Predicted effects of binder edits against a putative ABC transporter ATP-binding protein from Actinomycetes

The target is a putative ABC transporter ATP-binding protein from Actinomycetes (the sequence may be one domain of it).

Target sequence: MHTPELLILDEPTSGLDPLVQQTFLDLVAEAADNGQTVFMSSHIMDEVEAVADRVGILRDGALVALDTVADLRAAAIRHIEIAFAHPVTIEEFRSVPGLVDPQLDATGSILRAGLTGSPDAVVKAAARHTVSSLTTSEPHLDEIFHSHYAAAEAAPQPAA

Starting binder, 82 residues: SPPSKSAMRSKLKNILKKVYNLSDDEAEKVLKQGAAKEFLKNFADYFGFKSEENALDALEKIVPERPKVVALFILGGSSSSQ

Backbone model:
Amino acid sequence: MHTPELLILDEPTSGLDPLVQQTFLDLVAEAADNGQTVFMSSHIMDEVEAVADRVGILRDGALVALDTVADLRAAAIRHIEIAFAHPVTIEEFRSVPGLVDPQLDATGSILRAGLTGSPDAVVKAAARHTVSSLTTSEPHLDEIFHSHYAAAEAAPQPAA
Amino acid sequence: SPPSKSAMRSKLKNILKKVYNLSDDEAEKVLKQGAAKEFLKNFADYFGFKSEENALDALEKIVPERPKVVALFILGGSSSSQ
Repeated sequence: MHTPELLILDEPTSGLDPLVQQTFLDLVAEAADNGQTVFMSSHIMDEVEAVADRVGILRDGALVALDTVADLRAAAIRHIEIAFAHPVTIEEFRSVPGLVDPQLDATGSILRAGLTGSPDAVVKAAARHTVSSLTTSEPHLDEIFHSHYAAAEAAPQPAA
Repeated sequence: SPPSKSAMRSKLKNILKKVYNLSDDEAEKVLKQGAAKEFLKNFADYFGFKSEENALDALEKIVPERPKVVALFILGGSSSSQ
């Protein structure tokens, strides 16, 4: 009769060559198929995204967040950058649905913001101007974790 | 005094019963062997939980979801180190 086991792995792929990494990931998958739950520490997001079902965040010795990788990505605010041929005003973008914390660069020609949901509203607002480029990107899990931390706490850095 | 070894034991027992489909008697047998308590101590120490109670509270949230692989990120320990 199998007794269920929990496994703890410390940064299991750090510093390993690719063949050892693959063998290790195969062992993790085998343990999981046998009904074991594997706990691992990792600071390498690509490896976590490849193998983890859940991501937990520890702060001050306690679990402060737990989610799936998929749900963290779905809740993530994408990055959008729109470059204009000529300077624009930030007020044109402050009320656009889906934009989060829109900012212009020093020239007034590059809009950077978070983007939630459809880009349609921001595309239509930007279309009043000549657009040089438009880029969207997914945040890394590090950015998602930092964003969650900043939203829960906005403390200034203490004086040393 | 902490709230308390009895409360922690009951939480561990419930986890064993719910997640591994153990009867009450089977869960008690596993608890008597001490494997679950040893795991809890090692889990708390390894991931830097402030107490076994905090570690158990985390396990109570994680284990019933029946995850295969759980990655734990420790905030505040990301300074460069070797």

Structures and outcomes alike are computed, not measured: each binding change reflects how a structure prediction model rated that variant's interface.

The first step made two edits to the starting design, F49Y and F73Y. F49 sits in a loop of the binder and packed against the target's L58 and A62. F73 is on the binder's only strand. Its ring lay among the target's S42, H43, M45, V48, V55 and F145, while its backbone bonded to G56 and L58. One would expect the double variant to bind the target more weakly than the starting design, which stayed the incumbent. The model didn't settle on a placement for it, so there are no new contacts to read. A likely reason is that tyrosine brings a polar hydroxyl into mostly greasy surroundings, though the two edits can't be separated.

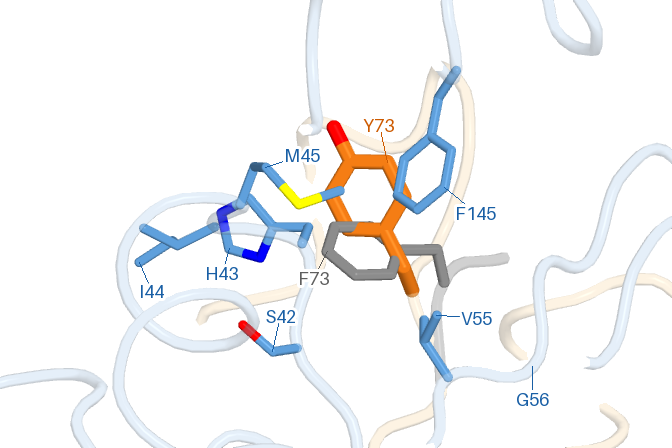
Close-up of F73Y, with the old side chain in gray, the new one in orange and target residues in blue, including M45, V55 and F145. These views use one predicted model apiece and draw its polar contacts as dashes; a bond that most other predictions lack is treated as absent in the text.

The next step combined K50M, V70H and I74E. The binder's K50, in a loop, packed on the target's D60 and G61 and shared a backbone hydrogen bond with G61. V70, on the strand, paired by backbone with V38 and M40 and packed on F39 and R54. I74, further along the strand, packed on L58. With these three edits, binding was predicted to weaken, and the incumbent stayed. Again no reliable pose came out. I74E would put a charge beside the target's nonpolar L58, which may be part of the problem, but any of the three could be to blame.

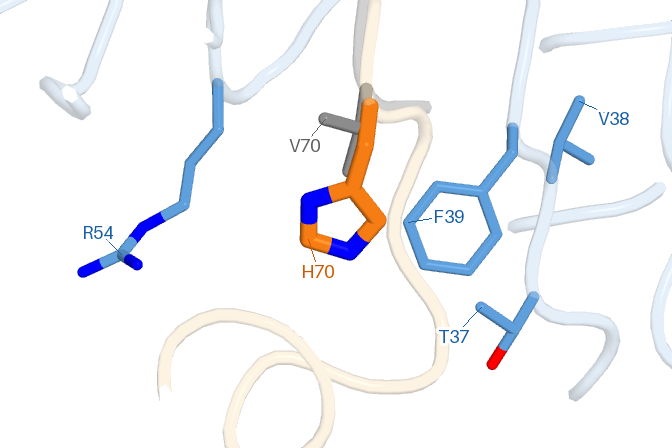
Close-up of V70H, with the target's T37, V38, F39 and R54.

Then came F43Y and P67Y. F43, on the binder's helix 3, packed on the target's I8 and F39. P67, in the loop leading into the strand, made a hydrogen bond to T37 through its own backbone. Predicted binding change for the pair: a decrease, so neither edit was kept. The variant's position on the target was too uncertain to interpret. Tyrosine is much bulkier than proline, and perhaps the space at 67 doesn't allow for it, but F43Y was changed at the same time.

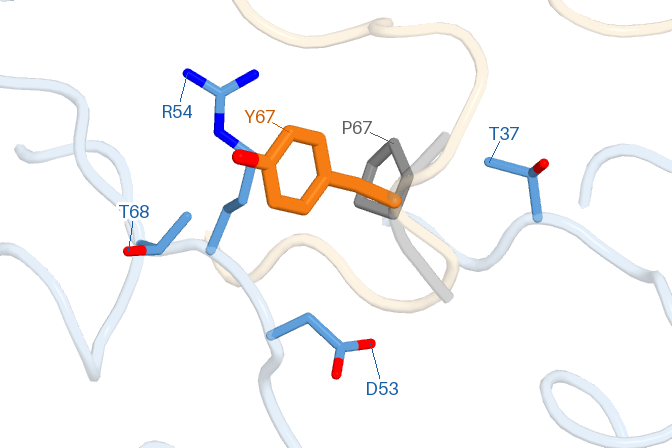
Close-up of P67Y, with the target's T37, D53 and R54.

The following step carried Y46L, L72M and L75R. Y46, on helix 3, packed on the target's I8, L9 and D10 and hydrogen-bonded to D10, both to its backbone and to its side chain. L72, on the strand, packed on F39 and G56 and paired by backbone with M40. L75, just past the strand, packed on I57, R59 and Y149, with a backbone bond to L58. Here's what the trio did to this binder, according to the model: it kept affinity about unchanged, and the incumbent stayed. L46 still packed on I8 and D10 but lost the hydrogen bonds. M72 packed on F39 and L58 and gained backbone pairing with S42. R75 kept only its backbone bond. The gains and losses may simply have cancelled out.

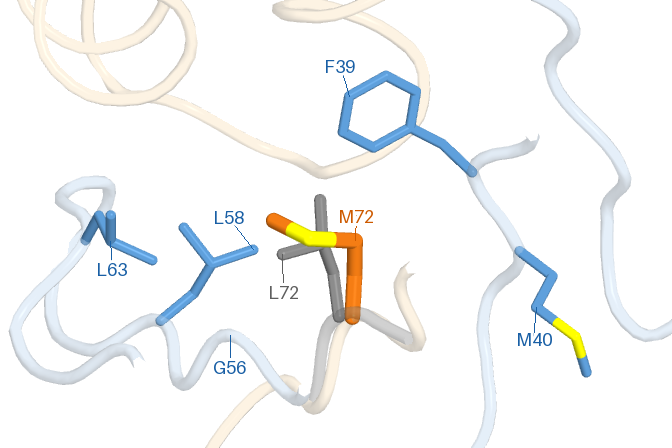
Close-up of L72M, with the target's F39, M40, G56 and L58.

Next were E65N and F73V. E65, on helix 4, packed on the target's R54 and formed a salt bridge with it. F73 had the broad set of contacts described in the first step. One would expect this variant to bind the target more tightly than the incumbent, and it became the new one, with both edits carried forward. Oddly, the contacts got thinner: N65 only just reached R54, and V73 packed on F145 alone while keeping its backbone bonds to G56 and L58. L72 picked up L58. Those contacts don't explain the predicted gain.

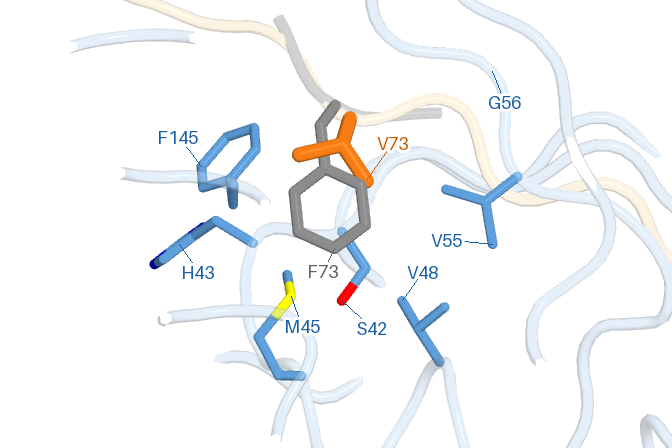
Close-up of F73V, with the target's M45, V48, V55 and F145.

On that design, the next step tried Y46F and L72V. Y46 now packed only on the target's I8. L72 paired by backbone with M40 and packed on G56 and L58. With these edits, predicted binding weakened by a large margin, and the incumbent stayed. The model couldn't place the variant with any confidence. Valine is shorter than leucine and may fill the space by L58 less well, though Y46F could have contributed.

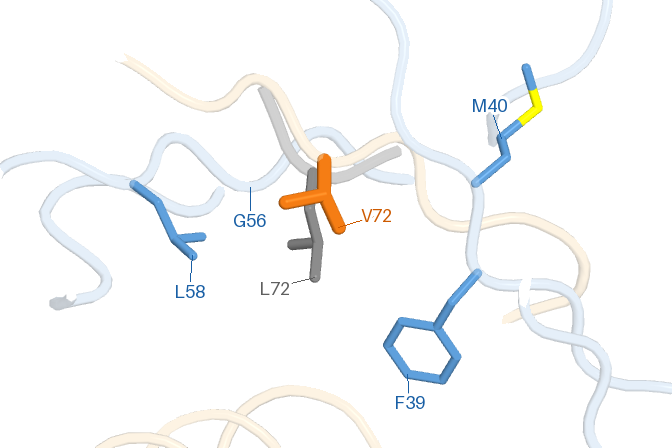
Close-up of L72V, with the target's F39, M40, G56 and L58.

Then V69E and L75F. V69 opens the binder's strand. It packed on the target's M40, V51 and A52, and its backbone bonded to D53 and R54. L75 packed on I57, F145 and Y149 and kept its backbone bond to L58. Predicted binding change: a large decrease, with nothing carried forward. No trustworthy pose emerged. Glutamate would place a negative charge in a nonpolar patch and close to the target's D53, also negative, so it is a natural suspect, but L75F wasn't tested apart from it.

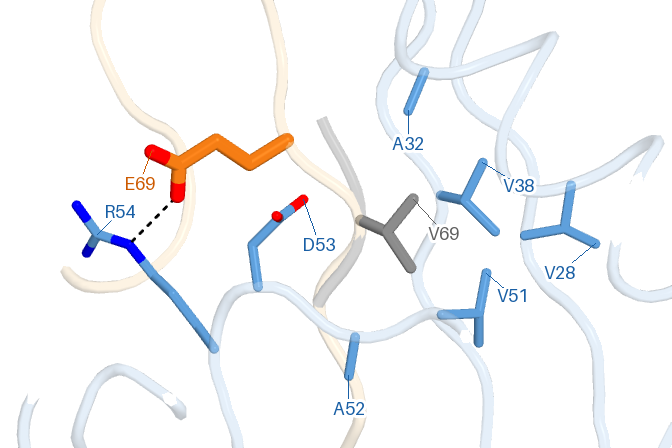
Close-up of V69E, with the target's V38, V51, A52 and D53.

The next step paired N21A with V70E. N21, in a loop, came only marginally near the target's H2. V70 still paired by backbone with V38 and M40 and packed on F39 and R54. Here's what the pair was predicted to do: lower affinity sharply. The incumbent stayed, and the variant's contacts couldn't be resolved. Since N21 had so little contact to lose, the charge that V70E puts against F39 looks the likelier cause, but that is an inference.

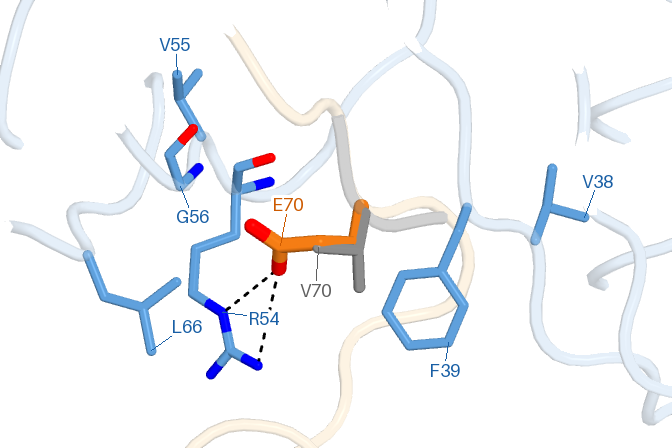
Close-up of V70E, with the target's V38, F39, R54 and G56.

K50H, K68Y and L72I followed. K50 packed on the target's D60 and shared a backbone bond with G61. K68, in the loop before the strand, packed on A32, formed a salt bridge with D33, and bonded by backbone to V38 and D53. L72 was as before. One would expect this variant to bind the target much more weakly than the incumbent, which was kept. No usable pose was found. Tyrosine can't replace the lysine's positive charge opposite D33, which may account for some of the loss, with the other two edits still in question.

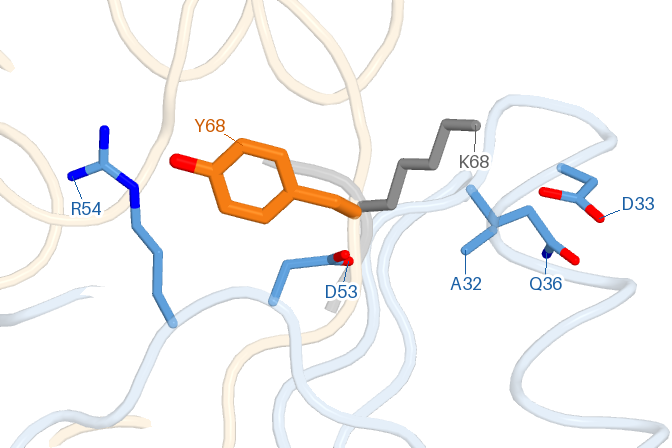
Close-up of K68Y, with the target's A32, D33, D53 and R54.

Next came F47Y and A71V. F47, on helix 3, packed on the target's I8, F39, M40 and S41. A71, on the strand, packed on V48 and paired by backbone with R54 and G56. With both edits, predicted binding held about steady, and neither was adopted. Y47 kept its packing, added L9, and formed side-chain hydrogen bonds to the backbone of L9, F39 and M40. V71 packed on M40 and A52 instead of V48. The contacts don't show why those extra bonds brought no predicted gain.

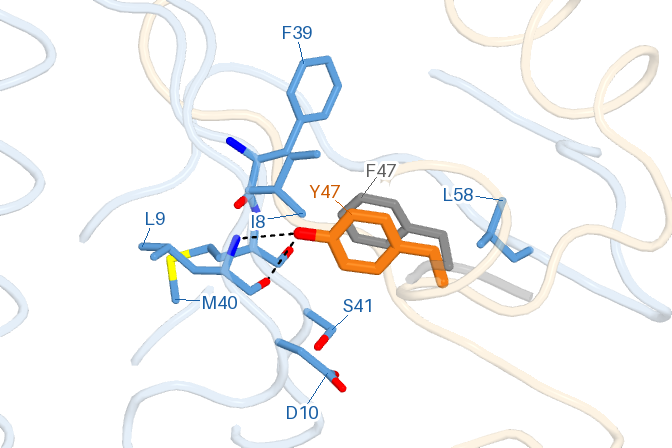
Close-up of F47Y, with the target's I8, L9, F39, M40 and S41.

The next step tested Y20F with A71T. Y20, on helix 1, packed on the target's P4, and A71 was still alanine in the incumbent, touching V48. Predicted binding change: a decrease, so the incumbent stayed. The pose was again unclear. Threonine adds a polar group facing nonpolar V48, which may not suit it, though Y20F can't be ruled out.

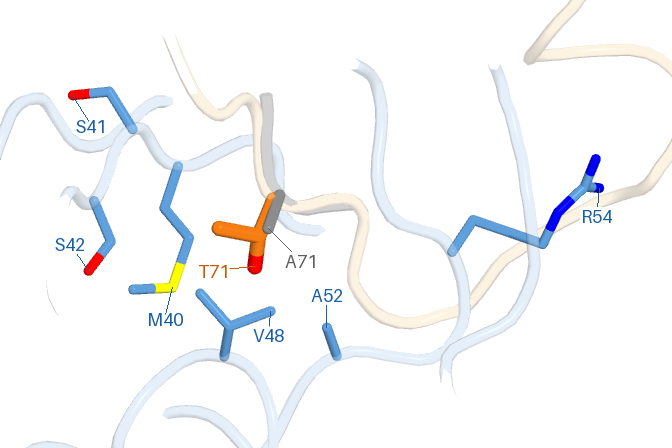
Close-up of A71T, with the target's M40, S42, V48 and A52.

Then V19L and A71V. V19, on helix 1, had no lasting contact with the target, and A71 was as just described. Here's what the pair did in the model: it raised affinity, and both edits joined the incumbent. L19 packed on L6 and T37. V71 packed on M40, S42, V48 and A52 and kept its backbone pairing. Y20, F43 and F49 each lost a contact. The added nonpolar surface is a plausible reason. A71V had also appeared in the F47Y variant, which came out flat, so it can't take the credit alone.

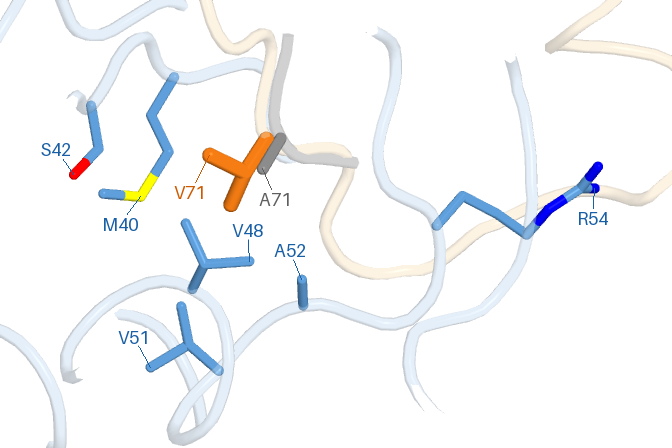
Close-up of A71V, with the target's M40, S42, V48 and A52.

The following step made K61E, V70T and L72F. K61, on helix 4, packed on the target's L63. V70 paired with V38 and M40 and packed on F39. L72 paired with M40 and S42 and packed on G56 and L58. One would expect this variant to bind the target more tightly than the incumbent, and it took over that place with all three edits. E61 and T70 kept the contacts of the residues they replaced, while F72 added packing on F39. That larger aromatic surface may be what helped, but the edits weren't separated.

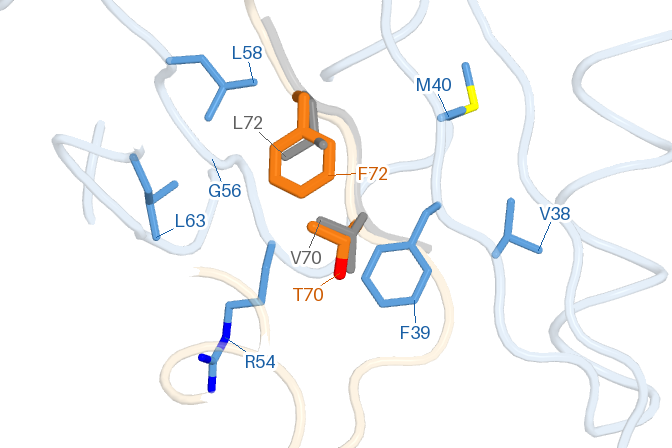
Close-up of L72F and V70T, with the target's V38, F39, M40, G56 and L58.

V73A and G77D came next. V73 packed on the target's F145 and paired by backbone with G56 and L58. G77, in the loop near the binder's end, had no lasting contact. With these edits, predicted binding weakened by a large margin, and the incumbent stayed. A73 still touched F145 but lost the backbone bond to L58, as did L75, and I74 moved from L58 to S41. D77 touched nothing. Alanine may be too small to hold this stretch in place.

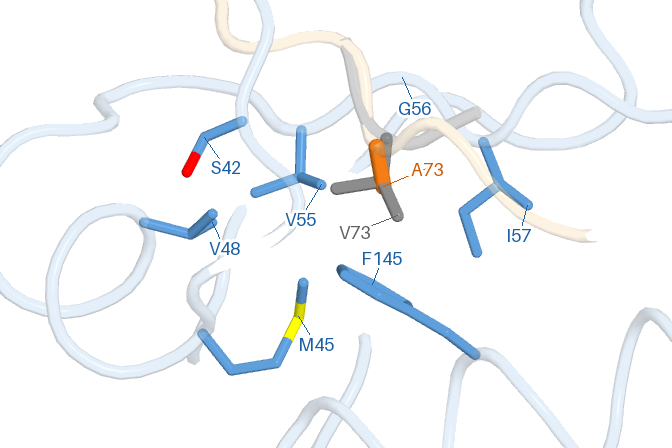
Close-up of V73A, with the target's M45, G56, I57 and F145.

K50N and V69Q were then tried together. K50 packed on the target's G61 and bonded to it by backbone. V69 packed on V28, V38, V51 and A52, with backbone bonds to D53 and R54. Predicted binding change: a large decrease, and no edit was kept. The model offered no dependable pose. Glutamine is polar and would sit among nonpolar side chains, a probable cost, though K50N may share in it.

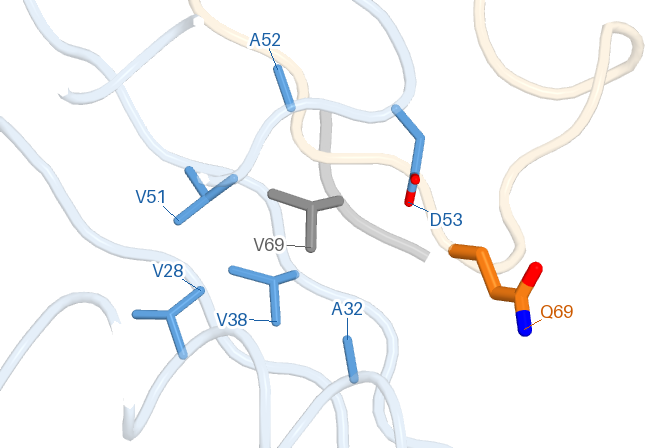
Close-up of V69Q, laid onto the earlier design's pose, with the target's V28, V38, V51 and A52.

Next, N54Y and E61L. N54, on helix 4, used its side chain to hydrogen-bond to the backbone of the target's G61, and E61 packed on L63. Here's what the pair was predicted to do: leave affinity about where it was, so the incumbent stayed. Y54 packed on A62 without the hydrogen bond, and L61 made only faint contact with L63 and L66. One contact seems to have been traded for another.

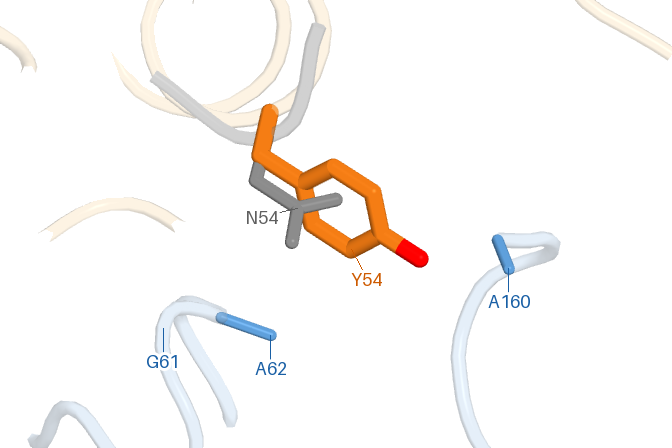
Close-up of N54Y, with the target's G61 and A62.

Then Y46T and N65L. Y46 packed on the target's I8, and N65 only just reached R54. One would expect this variant to bind the target more tightly than the incumbent, and both edits were adopted. T46 packed on I8 and D10, and L65 packed on R54. Leucine may rest against the carbon chain of that arginine, but the two edits share the credit.

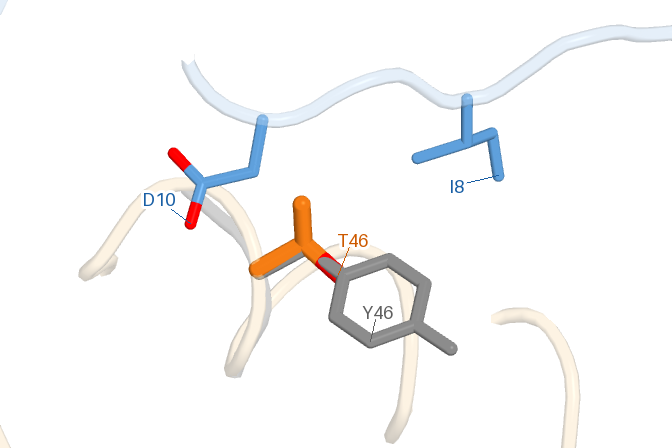
Close-up of Y46T, with the target's I8 and D10.

That design ended as the best of all, predicted to bind far better than the start. It carries V19L, Y46T, K61E, E65L, V70T, A71V, L72F and F73V.

Final binder: SPPSKSAMRSKLKNILKKLYNLSDDEAEKVLKQGAAKEFLKNFADTFGFKSEENALDALEEIVPLRPKVTVFVILGGSSSSQ

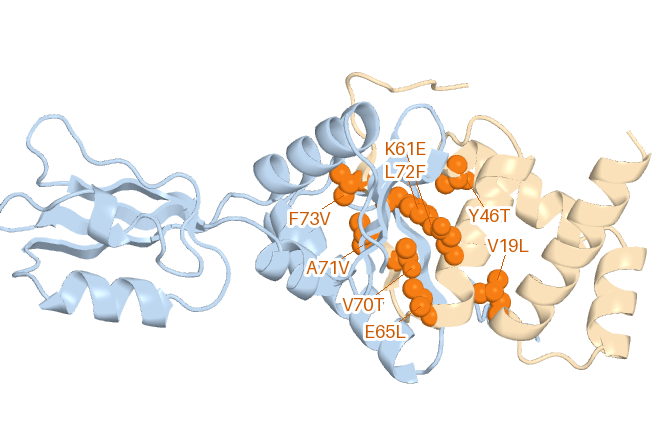
The whole final complex, with the target in pale blue, the binder in pale orange, and the side chains that differ from the start as orange spheres.

What the predictions favor for this target is a binder built around the strand at 69 to 75, whose backbone pairs with the target's V38, M40 and S42 and with its R54, G56 and L58. Position 69 wants a nonpolar side chain such as valine; the variants with glutamate or glutamine there both fell far behind. Position 70 accepted valine or threonine, while histidine and glutamate appeared only in weaker variants. Valine looks good at 71, and a large nonpolar residue at 72, best as phenylalanine; the shorter or branched valine and isoleucine came with large losses. At 73, valine was favored over phenylalanine, with tyrosine and alanine both in losing variants. Around the strand, it looks wise to keep K68 opposite D33, a nonpolar F47 or a tyrosine facing I8 and F39, and leucine at 65 against R54. Threonine at 46 was in the best design. Charges or polar groups pushed into the nonpolar patches are the main thing to avoid. Most edits were tested in company, so these are leanings, not rules.